# Fitting a minibinder to a charged, partly oily site on methionine–tRNA ligase

A protein surface that mixes hydrocarbon with charge poses an awkward problem. Oily side chains benefit from being covered, while charged groups and exposed backbone give up their water reluctantly unless a partner replaces it. This site on methionine–tRNA ligase has both characters, with leucines, valines and a methionine lying among lysines, arginines and acidic loop residues.

The target sequence: MDNIGFEDFAKMDLRVAEVKECEDVPGADKLYRLTIDVGEERTIVAGIKQHYTREELIGKRIAVVVNLEPRKLRGIMSHGMLLAASNEDKSSVVLLTLDKDIPNGSKIS

The starting minibinder, 77 residues long: SATVRRLAELARMNLEDMAELVADYEFDRRERAERGEGPEEFDWADAVRWIHDLVNMWTLPLPSDFLERGLAYAEQQ

Computed backbone of the complex, before any changes:
Amino acid sequence: MDNIGFEDFAKMDLRVAEVKECEDVPGADKLYRLTIDVGEERTIVAGIKQHYTREELIGKRIAVVVNLEPRKLRGIMSHGMLLAASNEDKSSVVLLTLDKDIPNGSKIS
Amino acid sequence: SATVRRLAELARMNLEDMAELVADYEFDRRERAERGEGPEEFDWADAVRWIHDLVNMWTLPLPSDFLERGLAYAEQQ
């Protein structure tokens, strides 16, 4: 495992976000379309449907990288990526969250 | 195509889903090429890397050897 320099880490823009809406993606049984508040509204696509219910996600505070190149799939443009811990076969996927309150859009470092 | 079918097998994914990912890659590739930032033509190795990153970005299951085996197959296309 090679170390990276701080300048490589610093390229990532990580933010606190709150899940505001959670919708199924037509034809995709593992994907949610999430509307998140990251200091502004964004849409991201996440493959966590088999691990979280809609009810568990609405209002949840999560960590998101916001400066990934957007990707379009199934007609949906995804503007970021949530962070999760997972085991090797992805049978367990667990979202990173906040243990204390701080404004949506706050910088994570 | 035979390559799409092989990639679907390597990814443990049905053929239709892989075909959609490949079509999405081609759309993204064309946009990147218009910006001078990606291959000017369809490139299977670029496609394999793009798909690998996307599926992992979505925390979806993907065999740990998909990238290595996909790239090896792409070199023959």

All structures and changes in binding described here came from computation, not measurement. Each design was made from the best one so far, called the reference, and compared with it. Mutations were carried forward only when a design became the new reference.

## Helix 3, its neighboring loop and helix 2

The first mutation, N56V in binder helix 3, was predicted to be harmless, and the start remained the reference. The asparagine had only grazed target K90, and the valine made similarly faint contact with target M81. Elsewhere, binder D53 gained a salt bridge to target R71 and binder M57 met target S78, with no net benefit.

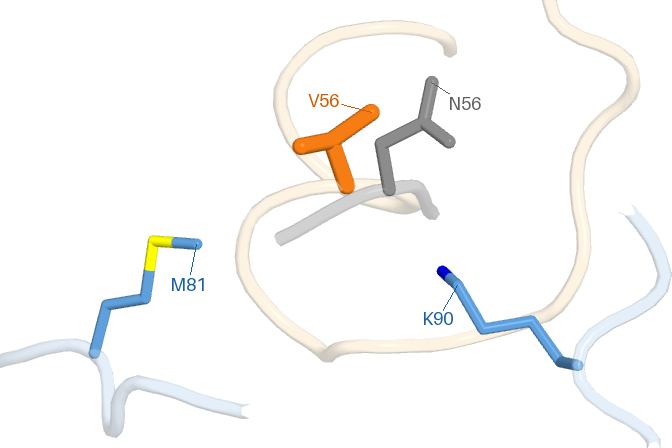
N56V beside target M81 and K90, with the old side chain in gray, the new one in orange and target residues in blue. These views use one predicted model apiece and draw its polar contacts as dashes; the text follows the consensus of the predictions, so the two can differ.

W58P, further along the helix, was predicted to impair binding and was dropped. The tryptophan had rested against target L31, V45 and L73 while its backbone hydrogen-bonded to that of target G47. The proline variant could not be placed reliably. Proline offers much less oily surface, lacks a backbone NH and restricts the chain's shape, any of which could have hurt here.

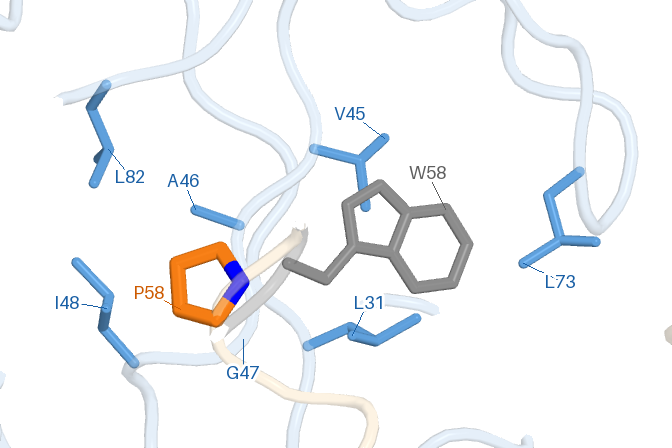
W58P laid onto the reference pose, near target L31, V45, G47 and L73.

In helix 2, F27Y left predicted binding about where it was and was not kept. Neither ring made lasting contact with the target, so the added hydroxyl apparently had nothing to engage.

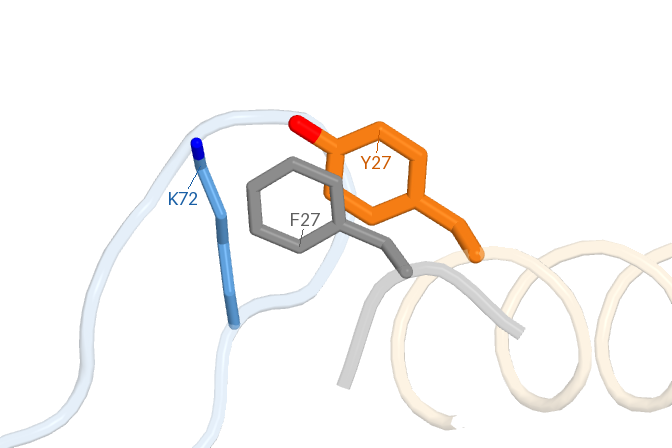
F27Y with target K72.

Trimming a side chain in the loop after helix 3, L60A, was predicted to be harmful. The leucine had lain against target K30 and G47, and the alanine variant had no dependable bound arrangement. Lysine has a long hydrocarbon stem and glycine leaves the backbone accessible, so together they can make a shelf for leucine. Alanine was probably too short to cover it, and leucine stayed.

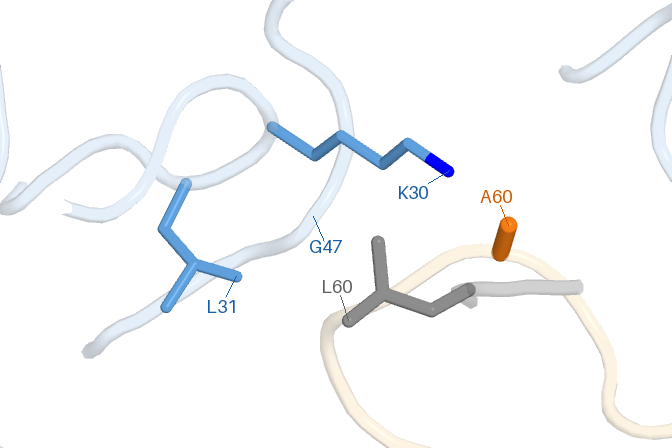
L60A laid onto the reference pose, with target K30, L31 and G47.

One position earlier, T59H was predicted to improve binding greatly. Threonine had merely brushed target G47, A84, K90 and V93. Histidine settled against A84 and hydrogen-bonded to the backbone of target L82, suggesting that its longer reach satisfied a polar group that threonine had missed. The salt bridge from binder D53 to target R71 also appeared, although it had brought no gain with N56V. This design became the reference.

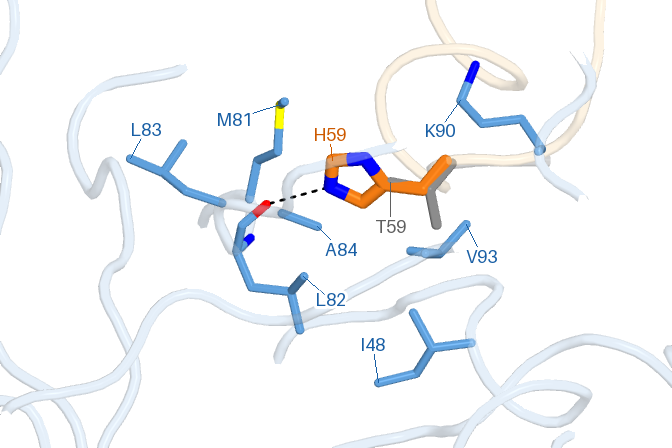
T59H among target residues including L82, A84, K90 and V93.

## The helices facing target R71 to R74

L54T in helix 3 was predicted to be neutral and was not adopted. In this reference the leucine leaned on target R71. The smaller threonine touched target L73 instead, while binder W50 took up contact with R71, so the rearrangement may have been an even trade.

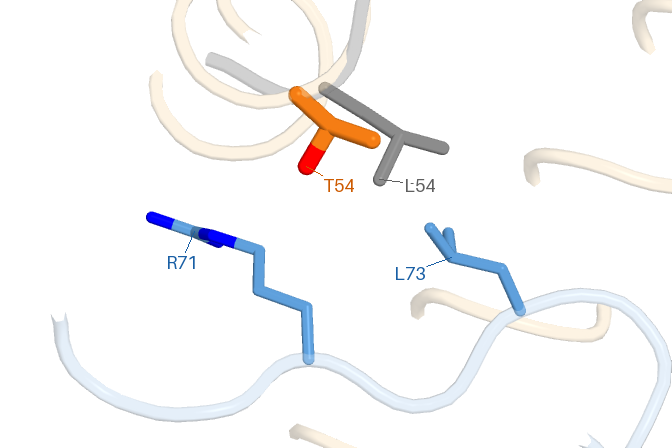
L54T with target R71 and L73.

Shortening two helix 2 acids together, E20D and E31D, was predicted to be harmless, leaving the reference unchanged. Binder E20 had skimmed target G27 and R74, and D20 skimmed only R74. At position 31, aspartate kept the charge but lost glutamate's salt bridge to target K72. That bridge seemed to be worth little, as is common for ion pairs that compete with water.

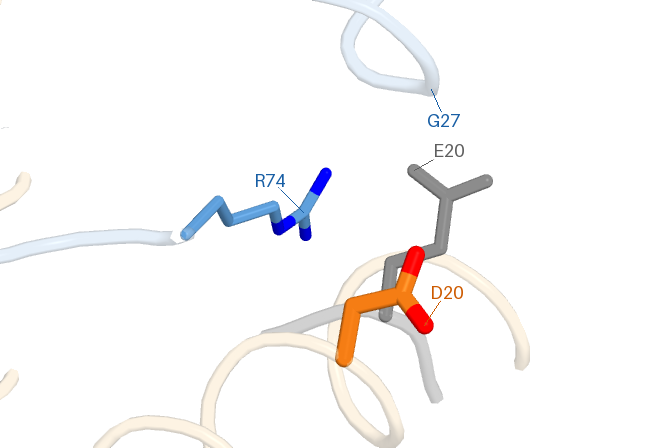
E20D with target G27 and R74.

The pair E20Y and D24E also made little predicted difference and was set aside. Tyrosine lay against target L73 and R74, a fuller contact than glutamate had made. The lengthened acid at position 24 still touched L73 but lost its salt bridge to R74, and binder D17 no longer sat close to the like charge of target D29. Gains and losses may have cancelled, though this design could not separate them.

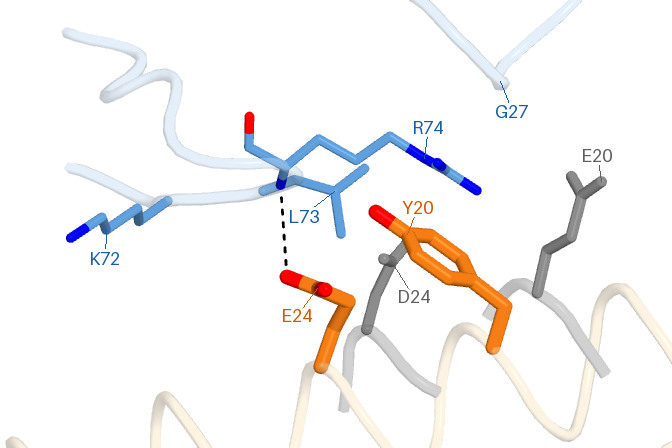
E20Y and D24E with target G27, K72, L73 and R74.

## Where helix 3 meets the loop

Combining H59Y with L60D was predicted to impair binding severely, and both were discarded. In the reference, histidine bonded to the backbone of target L82 and leucine covered target K30 and G47. The variant yielded no trustworthy placement. Tyrosine may have been too large for the histidine's niche, and aspartate put a charge where hydrocarbon had been, but the damage could not be assigned to either alone.

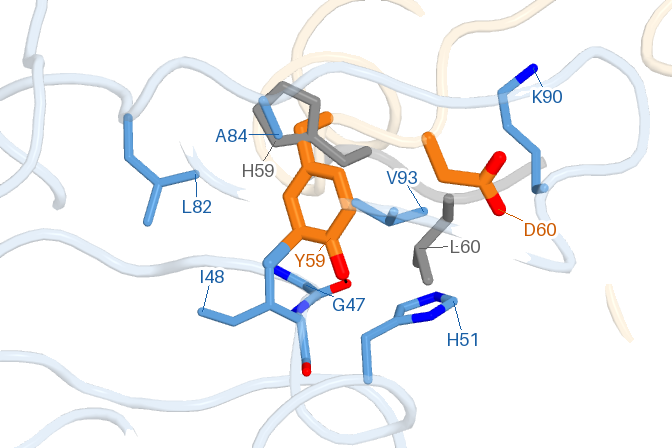
H59Y and L60D with target residues including G47, L82, A84 and K90.

W58L was predicted to be helpful, and it joined H59 in the reference. Leucine kept the contact with target V45 and the backbone hydrogen bond to target G47, while giving up the tryptophan's contacts with target L31 and L73. Salt bridges from binder D24 to target R74 and from binder D53 to target R71 also disappeared. These losses did not explain an improvement. Possibly a compact, helix-friendly side chain fitted this oily patch more easily than tryptophan, without the backbone problems of proline.

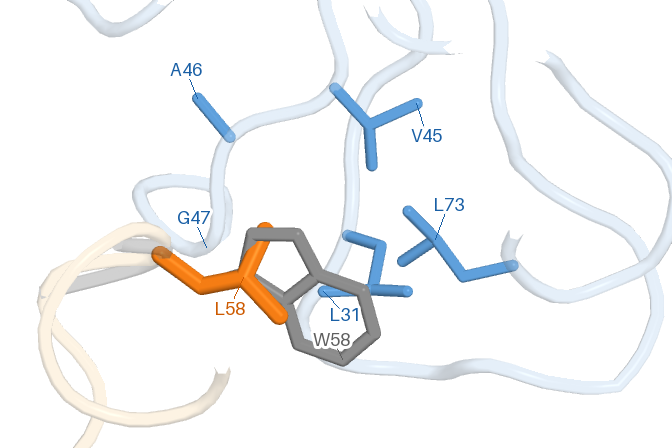
W58L with target L31, V45, A46, G47 and L73.

Tried again on this background, L54T was predicted to improve binding and was carried forward. Leucine had touched target R71 and L73. Threonine kept the L73 contact and added a hydrogen bond to R71, which leucine's side chain cannot make. Around it, binder W50 gained a backbone hydrogen bond to R71 and contact with L73, and binder L58 reached target L31.

The same mutation had been neutral when position 58 was tryptophan. Positions 54 and 58 lie about one helical turn apart, so the smaller neighbor plausibly let threonine settle into a hydrogen-bonding position.

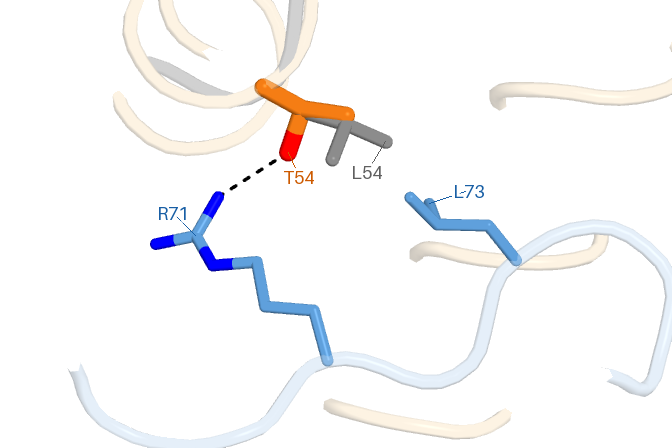
L54T in the design carrying L58, with target R71 and L73.

Predicted binding was about the same after H59Q, so histidine stayed. Glutamine reproduced both the hydrogen bond to the backbone of target L82 and the contact with target A84, while binder L60 gained a backbone hydrogen bond to target K90. Position 59 therefore seemed to need a polar group at a suitable distance more than it needed a ring.

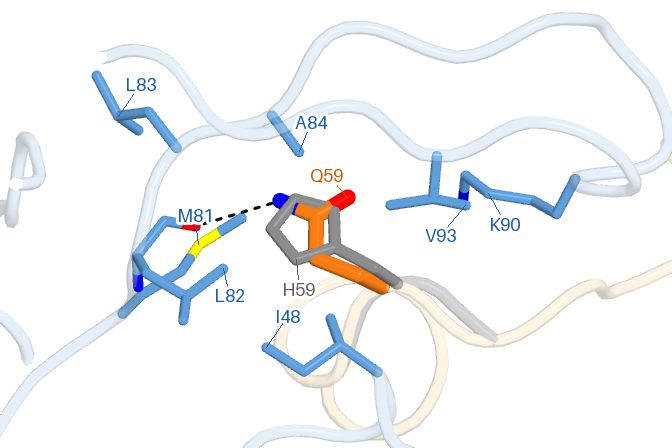
H59Q with target residues including M81, L82, A84 and K90.

On its own, L60D was predicted to be harmful and was rejected. Aspartate formed a salt bridge with target K30, but surrendered the leucine's snug fit against K30 and G47. Binder D17 lost its own bridge to K30, and binder T54 lost touch with target L73. The lysine had in effect swapped partners. Together with the alanine result, this suggested that covering the shelf mattered more than matching the charge at its edge.

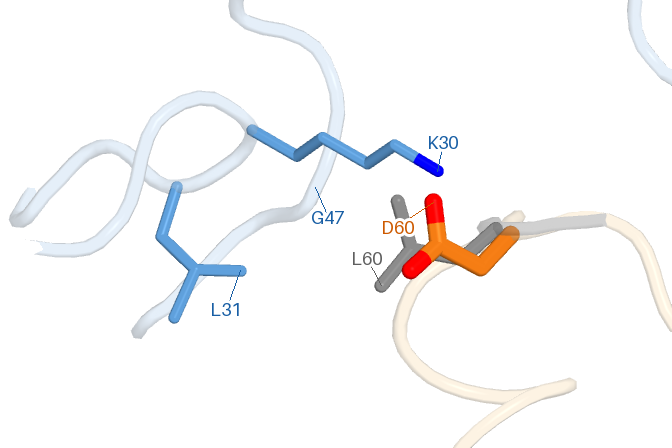
L60D with target K30, L31 and G47.

## The polar rim and its surroundings

D24M in helix 2 was predicted to impair binding, and aspartate was retained. It had touched target L73 and hydrogen-bonded to the backbone of target R74. Methionine lay against both residues but made no such bond. Binder E31 gained a salt bridge to target K72, while binder T54 slipped away from L73. Since glutamate had been tolerated here in an earlier pair, the likely cost was removing an acidic hydrogen-bond acceptor from beside the arginine.

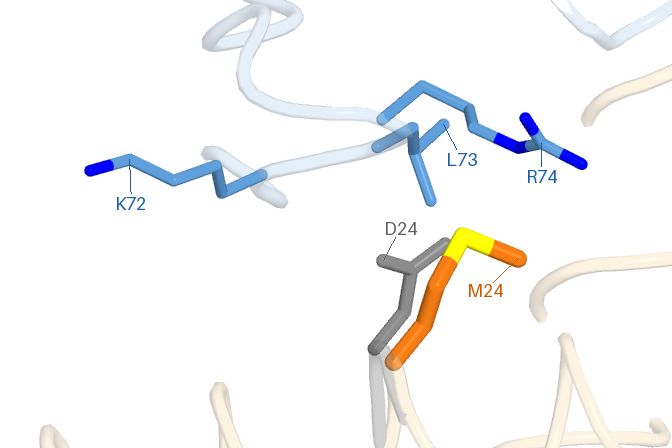
D24M with target K72, L73 and R74.

Removing a methyl group with T54S was predicted to be harmless, though the reference kept threonine. Serine preserved the hydrogen bond to target R71, while both it and binder W50 lost contact with target L73. Binder D17 switched its salt bridge from target K30 to R74, and binder D24 met target K72. On this background, the hydroxyl appeared to be the useful part of threonine.

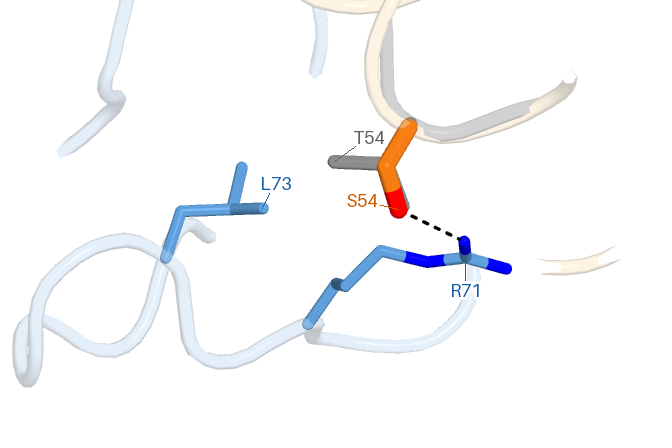
T54S with target R71 and L73.

N14S, in a binder loop, had no appreciable predicted effect and was not kept. Neither asparagine nor serine engaged the target consistently, so this exchange of small polar residues probably had little bearing on the interface.

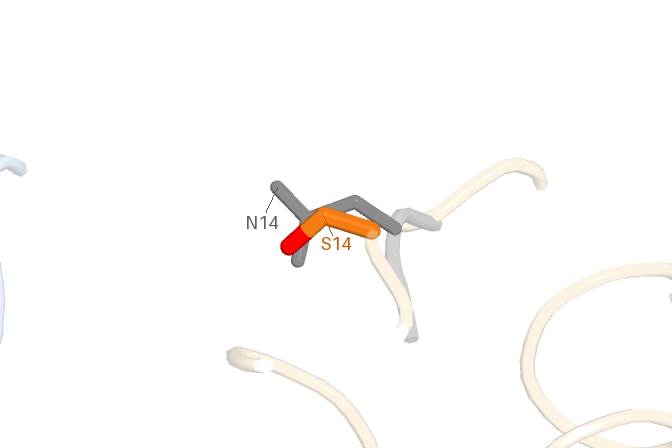
N14S, with no target residue close enough to be drawn.

Together, E20G and F27V in helix 2 were predicted to be helpful, and both entered the reference. Glutamate had lain along target R74 and formed a salt bridge with it, whereas glycine engaged R74 through a backbone hydrogen bond. Phenylalanine, which by now rested on target K72, gave way to a valine that scarcely reached it. Binder D24 gained close contact with R74 and binder E31 bridged to K72, while binder T54 lost contact with target L73. Smaller side chains may have let the helix sit more comfortably against this basic stretch, but neither mutation was tested alone.

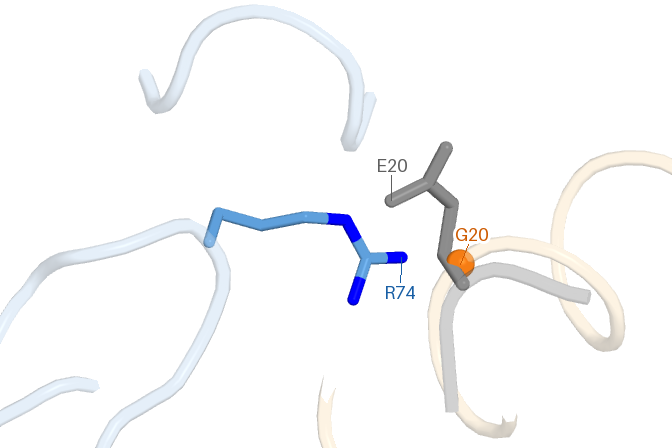
E20G with target R74.

## What this target wants from a binder

The best design overall carried E20G, F27V, L54T, W58L and T59H. It was predicted to bind far better than the start, and its interface was modelled with confidence.

Its sequence: SATVRRLAELARMNLEDMAGLVADYEVDRRERAERGEGPEEFDWADAVRWIHDTVNMLHLPLPSDFLERGLAYAEQQ

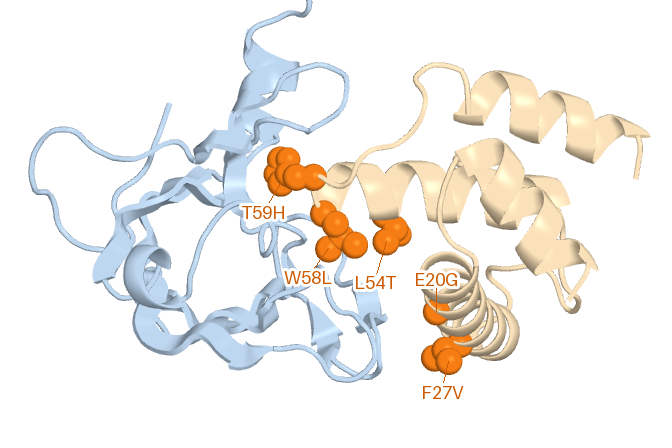
The whole final complex, with the target in pale blue, the binder in pale orange and side chains that differ from the start as orange spheres.

The predictions favored an interface centered on binder positions 58 to 60. Position 58 did best with leucine, which in the final design nestled among target L31, V45, A46 and L73 while its backbone bonded to G47. Position 59, the site of the largest gain, called for a polar side chain able to reach the backbone of target L82, either histidine or glutamine. Position 60 favored leucine's hydrocarbon over target K30 and G47.

Around that core, the predictions favored a small hydroxyl side chain at position 54 to bond with target R71, once leucine occupied 58, and an acid at 24 beside target R74. Glycine at 20 and valine at 27 were favored as a pair. Binder W50, M57 and P61 also touched the target, but were never varied.

The changes to avoid were proline at 58, alanine or aspartate at 60, methionine at 24, and tyrosine at 59 combined with aspartate at 60. Extra bulk and new salt bridges were unreliable guides to predicted binding. The favored designs paired modest hydrophobic side chains with well-placed hydrogen bonds, especially to the target's backbone.